Designing a Minibinder for a Bacterial DUF3368 Protein

How can a small helical protein cover a surface where greasy side chains lie among charged ones? This site on a bacterial DUF3368 domain-containing protein mixes phenylalanines and leucines with arginines, lysines and a glutamate, so a binder must bury nonpolar surface without stranding charges away from water or a partner. All structures and binding effects described here are computed predictions, and none has been measured.

Target sequence: MIISNATPLIAFAKINQLSLLRQIVGELTIPDAVAKEISDYTHNKTGFIDLEQETWINRQAITAKEQLALLLPSLDRGEAEVITLALEEKAKLVLIDELTGRKVAESLNLNVFGSVGILIKAKQLGEIEEVKPFLDAMLKQGIYFSQRFIDAVIQLMGEA

Starting binder sequence: SEREREIAMTEHFIEELEALHRFMMIFLAELKSGKDRKGTREFIERLEGKIAEVKARLARLKQ

Predicted structure:
């Protein structure tokens, strides 16, 4: 079971690459707060995700509301529900791009992939030839990686 | 201030690289636990080299 925050899903949707994300992860699970963020994101523009059509994205509510309450002072609700659900289900992998959420998840012994990590995996598996076009597209859509980090990733992958 | 902004930008970059390094370690473990298919060994060697490069860059930035 792989549990995702909204930001990685929106990042791939904004560059019209939800099918690539599905190909790398297979299926995802999202808590109710993430499903709401995605539905509310229907600002009728790039990044819209029709959850009814994306049958590989499963919705599952958290039950440990006391655990959720402990996380809310540090995290937004989507991140807090992702981590809570991962602990409940003993899922070892979460998709989180935000550094604060990544740190909290890692401190709780959860494995964290981000959007850049998915692209690196996709190239290493031969599903894409280069990561640079996807990273450039994500930057143009305002997705939250520093230019210095993107340049470092492009160099690391031998695509400079 | 500009100095405070530069420090925050460098710390953010270090954190981004640390997240990348942890992802790469997870991915390496996944590949090593999987079936030995054609090309997987070369894949693992390339990934190990990239991990070492990121680790070395992190070490320089933290000193």
């Amino acid at each position: 079971m792989i549990i995702s925050n909204a930001t990685p899903l929106i990042a791939f949707a904004k560059i019209n690459q939800l099918s690539l994300l599905r190909q790398i992860v297979g299926e995802l699970t999202i808590p109710d707060a993430v499903a709401k963020e995605i539905s509310d994101y229907t600002h009728n523009k790039t990044g819209f995700i029709d959850l009814e059509q994306e049958t590989w994205i499963n919705r599952q509510a958290i039950t440990a509301k006391e655990q959720l309450a402990l996380l809310l002072p540090s995290l937004d609700r989507g991140e807090a529900e992702v981590i809570t659900l991962a602990l409940e289900e003993k899922a070892k992998l979460v998709l989180i791009d935000e550094l604060t959420g990544r740190k909290v998840a890692e401190s709780l012994n959860l494995n964290v992939f981000g959007s850049v990590g998915i692209l690196i995996k996709a190239k290493q598996l031969g599903e894409i030839e280069e990561v640079k076009p996807f990273l450039d597209a994500m930057l143009k859509q305002g997705i939250y990686f520093s230019q210095r980090f993107i340049d470092a990733v492009i160099q690391l992958m031998g695509e400079a | 201030s500009e100095r405070e902004r530069e420090i925050a930008m460098t710390e953010h970059f270090i954190e981004e690289l640390e997240a990348l390094h942890r992802f790469m370690m997870i991915f390496l473990a996944e590949l090593k636990s999987g079936k030995d298919r054609k090309g997987t060994r070369e894949f693992i060697e390339r990934l190990e080299g990239k991990i070492a490069e990121v680790k070395a860059r992190l070490a320089r930035l933290k000193q």

The binder has 63 residues, so any higher residue number belongs to the target. Each candidate is made from the incumbent, the best design so far, and compared with it. Mutations carry forward only when a candidate becomes the incumbent.

1. What happens with I to L at position 26, where the isoleucine on the binder's first helix rests against target N111 and F113? Result: Predicted affinity is essentially unchanged, and the starting design stays. Leucine reaches the same residues, suggesting that either branching pattern fits.

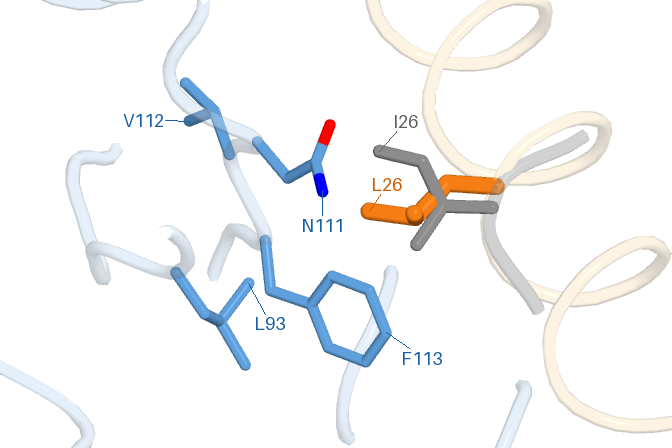
I to L at position 26 near target N111 and F113, with the old side chain in gray, the new one in orange and target residues in blue. Each close-up shows one of several predicted models, with close polar atoms joined by dashes; the text goes by what most predictions agree on, which may be fewer bonds.

2. Binder F23, on the first helix, lies against target F113, G117 and I120. How does F to M at position 23 fare? Result: Predicted affinity rises, and this candidate becomes the incumbent. Methionine keeps F113 and G117 but gives up I120. Its slender, flexible chain may settle into this spot more easily than a rigid ring.

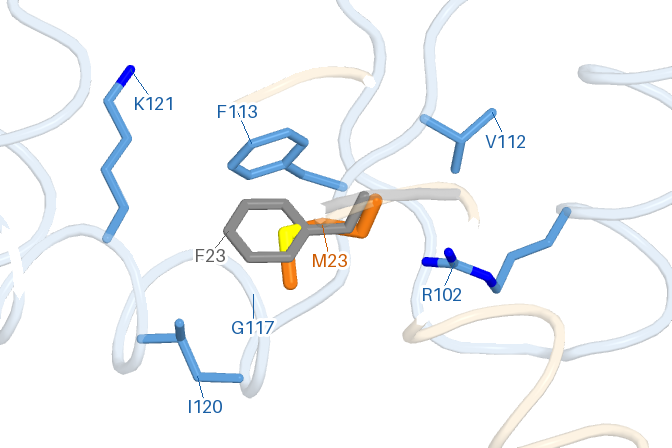
F to M at position 23, with target F113, G117 and I120.

3. With M23 in place, what comes of I to L at position 26, where isoleucine still touches target N111 and F113? Result: Computed binding holds steady, so I26 stays. Leucine again makes the same contacts, apparently indifferent to the new neighbor one helical turn away.

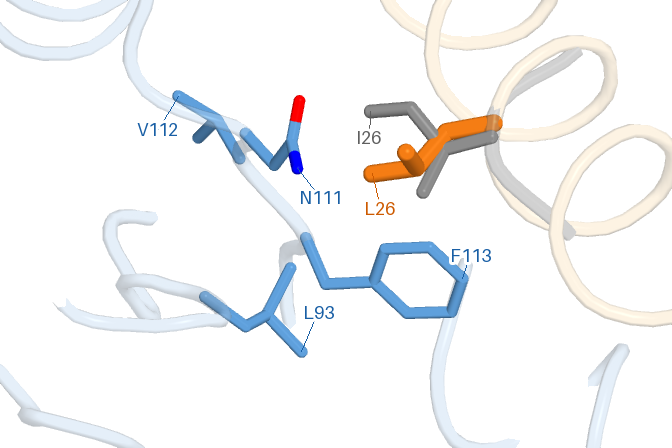
I to L at position 26, beside target N111, V112 and F113.

4. Binder F13, on the first helix, contacts target R148, F149 and A152, while R57 on the second helix sits near the like charge of R148. What follows from F to I at position 13 together with R to K at position 57? Result: The predicted loss is large, and both mutations are dropped. The calculation cannot place this binder reliably, so no new contacts can be described. Losing the ring is a plausible cause, since lysine preserves the charge, but the two effects are not separated.

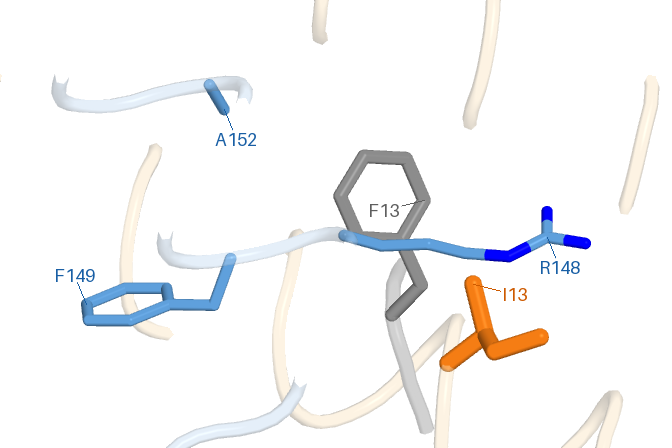
F to I at position 13, with target R148, F149 and A152.

5. Does D to N at position 36 matter, given that this second-helix aspartate has no lasting contact with the target? Result: The calculation shows no real preference, and the incumbent stands. Asparagine finds no stable partner either, which probably explains why removing the charge does so little.

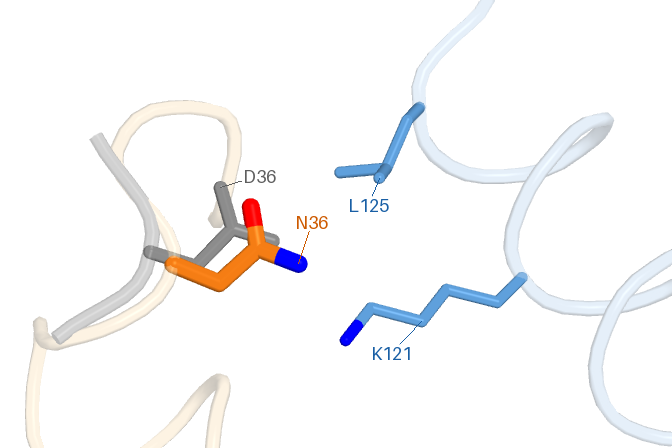
D to N at position 36, with target K121 and L125.

6. Binder E30, on the first helix, forms a salt bridge with target K121. What does E to M at position 30 do? Result: Predicted affinity stays about level, and E30 is retained. Methionine loses the bridge and only grazes target K92, while binder F27 gains contact with F113. The bridge may be worth little, or the new packing may offset its loss.

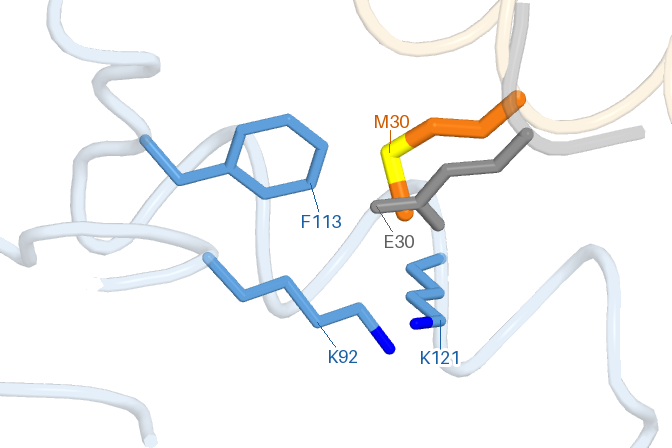
E to M at position 30, among target K92, F113 and K121.

7. What is the effect of F to L at position 13, where the ring meets target R148, F149 and A152? Result: Computed binding goes down, so F13 remains. Leucine holds R148 and F149 but misses A152. Binder R57 also leaves R148 and hydrogen bonds to target Q155, yet this seems not to repay the smaller side chain's reduced coverage.

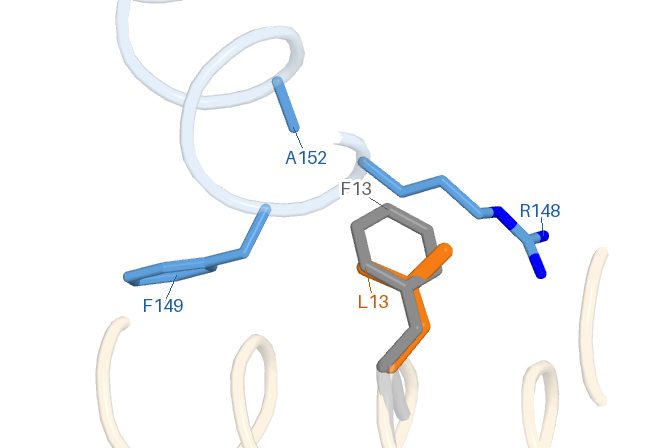
F to L at position 13, beside target R148, F149 and A152.

8. Binder F13 covers target R148, F149 and A152, and M23 touches target F113 and G117. How does F to Q at position 13 combine with M to E at position 23? Result: There is little net predicted change, and neither mutation is kept. Q13 touches only R148. E23 lies against R102 and F113, forms a salt bridge with R102 and hydrogen bonds to the backbone of G114 and G117. Elsewhere, binder E6 pairs with R148, M9 leans on it, R57 leaves it, and L20 reaches I120. These additions may compensate for the lost ring, though neither mutation is tested alone.

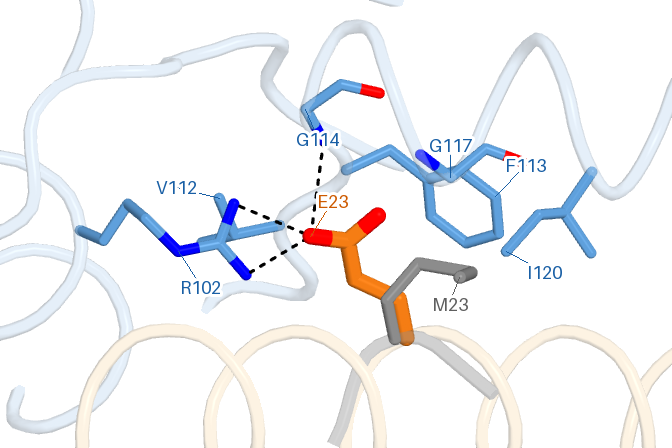
M to E at position 23, with target R102, F113, G114 and G117.

9. On the first helix, binder F27 nestles against target K121, Q124 and L125. What about F to D at position 27? Result: The mutation is strongly disfavored by the calculation and is discarded. No trustworthy bound arrangement emerges. Aspartate could in principle pair with K121, but it is probably too short and polar to replace the ring's broad packing.

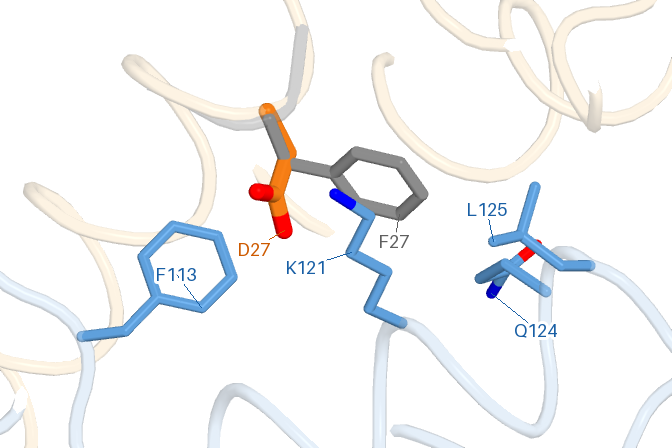
F to D at position 27, overlaid on the earlier design's pose near target K121, Q124 and L125.

10. How does F to E at position 13 fare, placing an acid where the ring touches target R148, F149 and A152? Result: Predicted affinity falls sharply, and the incumbent stays. Glutamate makes a salt bridge with R148 but abandons F149 and A152. The binder shifts, separating its L17 from F149, M24 from L156 and F27 from Q124, while its L31 and F43 find new contacts. A charge pair appears to be a poor trade for this nonpolar packing.

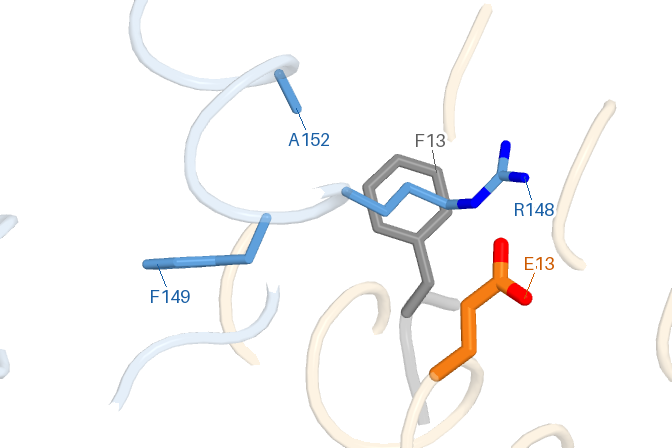
F to E at position 13, near target R148, F149 and A152.

11. Binder M23 sits against target F113 and G117. What follows from M to L at position 23? Result: Computed binding goes down steeply, and methionine is kept. Leucine touches the same residues, so its own contacts do not explain the loss. Elsewhere, binder L17 loses F149, A19 loses R102, and F27 trades Q124 for F113. The branched chain may disturb how the whole helix seats.

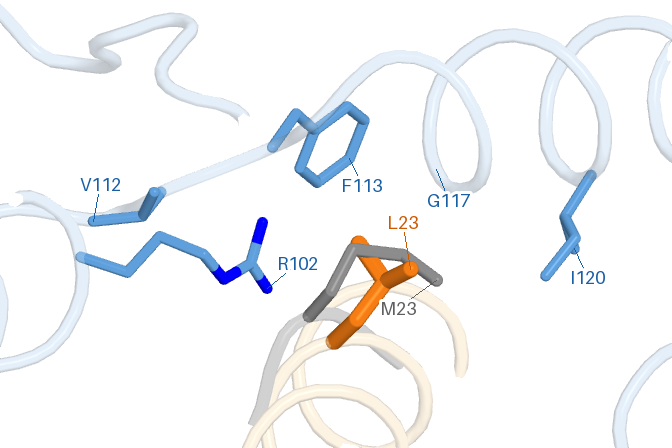
M to L at position 23, with target R102, F113 and G117.

12. Near the end of the second helix, binder L61 just brushes target R148. What does L to Y at position 61 bring? Result: It brings a predicted loss, and L61 stays. Tyrosine lies against R148 and hydrogen bonds to it, while binder R57 moves from R148 to touch A152 and hydrogen bond to Q155. These contacts look helpful and leave the outcome unexplained.

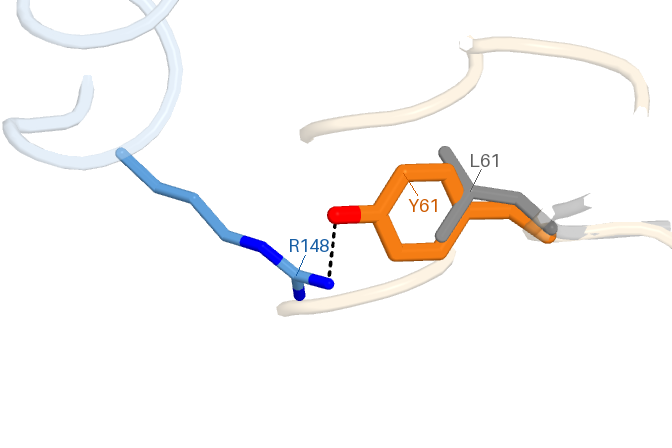
L to Y at position 61, beside target R148.

13. Binder E16, on the first helix, hydrogen bonds to target S146, including its backbone, and touches F149; binder F27 meets K121, Q124 and L125. What happens with E to D at position 16 plus F to S at position 27? Result: Predicted affinity falls far below the incumbent's, and neither mutation survives. D16 keeps F149 but exchanges the S146 bonds for a salt bridge with R102. S27 only skims F113 and Q124, and binder E15 picks up L99. Both side chains are shorter, and either could account for the loss.

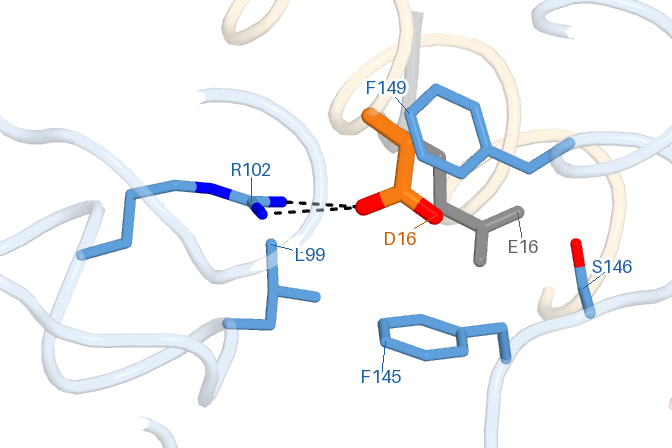
E to D at position 16, with target R102, S146 and F149.

14. What does E to I at position 16 do by itself, where glutamate engages target S146 and F149? Result: The calculation heavily disfavors it, so E16 remains. The binder's placement becomes too uncertain to interpret. Isoleucine is branched near the backbone and its side chain cannot hydrogen bond, so this position may need glutamate's reach, its polarity or both.

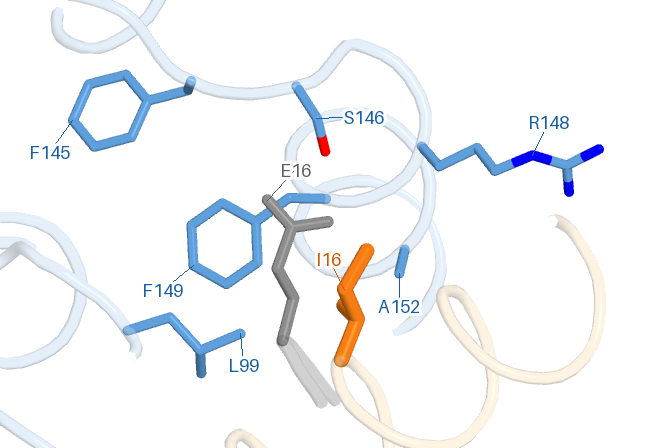
E to I at position 16, among target L99, S146 and F149.

15. Binder E53, on the second helix, leans on target L156. How does E to Q at position 53 compare? Result: Computed binding is about the same, and the incumbent is retained. Glutamine keeps the L156 contact, which suggests that the charge matters little. Binder E16 loses its hydrogen bond to the S146 backbone without evident cost.

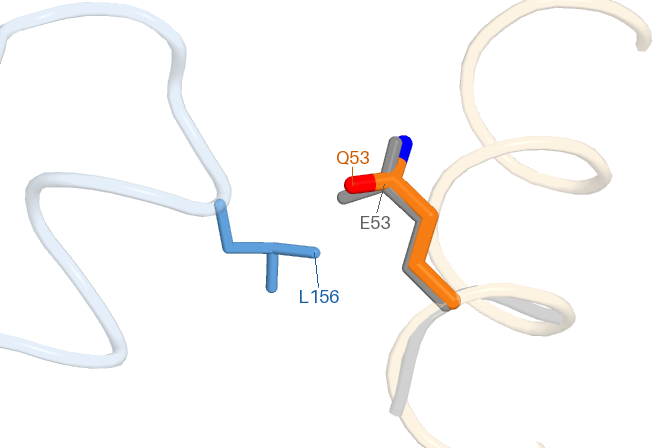
E to Q at position 53, next to target L156.

16. Also on the second helix, binder K50 lies along target L156 and M157. What comes of K to M at position 50? Result: Computed binding goes up, making this the new incumbent. Methionine keeps both contacts, while binder F27 gains F113 and M24 loses L156. The likely advantage is a similarly long chain that covers nonpolar residues without bringing a charge against them.

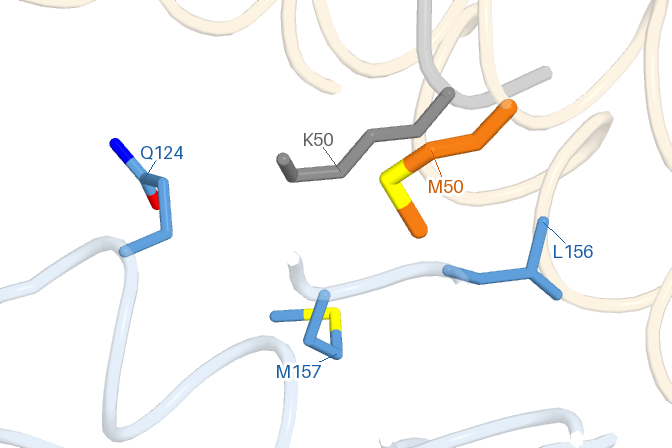
K to M at position 50, with target Q124, L156 and M157.

17. Neither M9 on the binder's first helix nor D36 on its second touches the target consistently. What is the effect of M to K at position 9 with D to Q at position 36? Result: The pair gives a predicted gain, and the candidate becomes the incumbent. K9 lightly brushes target R148, and Q36 settles against L125. Binder E15 gains L99, L20 gains I120, and M23 trades G117 for R102, while hydrogen bonds from E16 to the S146 backbone and from the A19 backbone to R102 disappear. Glutamine's longer reach may help, but neither mutation can be credited alone.

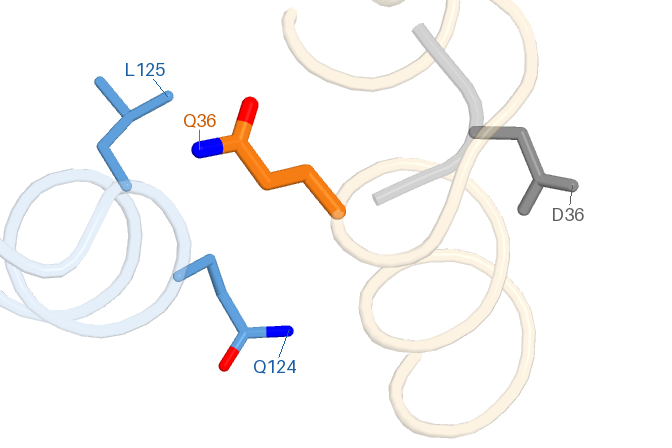
D to Q at position 36 near target Q124 and L125, with the old binder overlaid on the new pose.

18. In this incumbent, binder I26 still rests on target N111 and F113. How does I to L at position 26 fare here? Result: Predicted affinity hardly moves, and isoleucine stays. Leucine preserves those contacts, so the two appear interchangeable in this setting too.

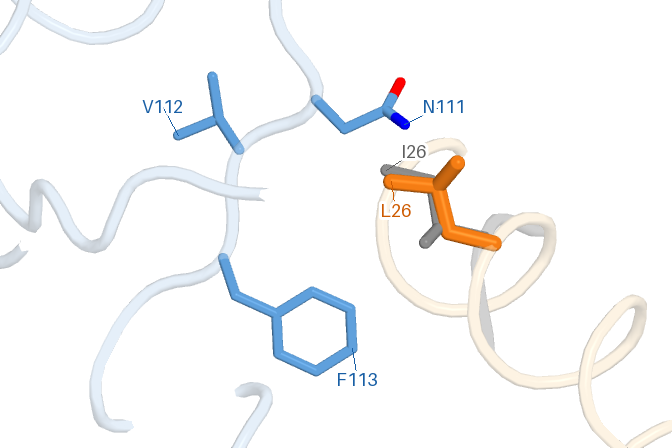
I to L at position 26, with target N111, V112 and F113.

The best design overall is candidate 17, which the calculation strongly favors over the start and models with a confident interface. It carries M to K at position 9, F to M at position 23, D to Q at position 36 and K to M at position 50.

Final binder sequence: SEREREIAKTEHFIEELEALHRMMMIFLAELKSGKQRKGTREFIERLEGMIAEVKARLARLKQ

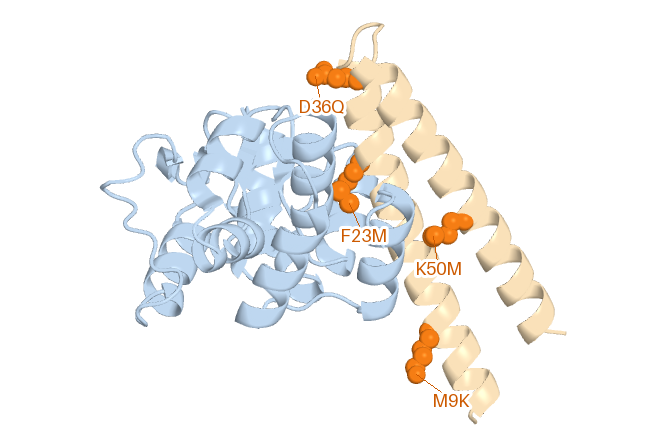
The whole final complex, with the target in pale blue, the binder in pale orange and side chains that differ from the start as orange spheres.

What does this target want from a binder? The predictions favor a first helix with aromatic rings at position 13, against target R148, F149 and A152, and at position 27, against K121, Q124 and L125. Between them, binder L17, L20 and M24 supply nonpolar packing, and position 26 accepts isoleucine or leucine. Glutamate is preferred at position 16, although its S146 hydrogen bonds do not persist in the final model. Position 23 seems to suit a flexible, unbranched chain: methionine is favored, and glutamate is tolerated alongside Q13. Binder E15, R22 and E30 pair with target K103, E106 and K121, though the E30 bridge appears dispensable.

On the second helix, the predictions favor uncharged methionine at position 50, joining F43 and L47 around target L156, and they favor Q36 and K9 as a pair. They argue against acids in place of either ring, leucine at position 13 or 23, isoleucine at position 16 and tyrosine at position 61. In these models, a new salt bridge or hydrogen bond is no guarantee of a gain, especially when it comes at the cost of nonpolar packing.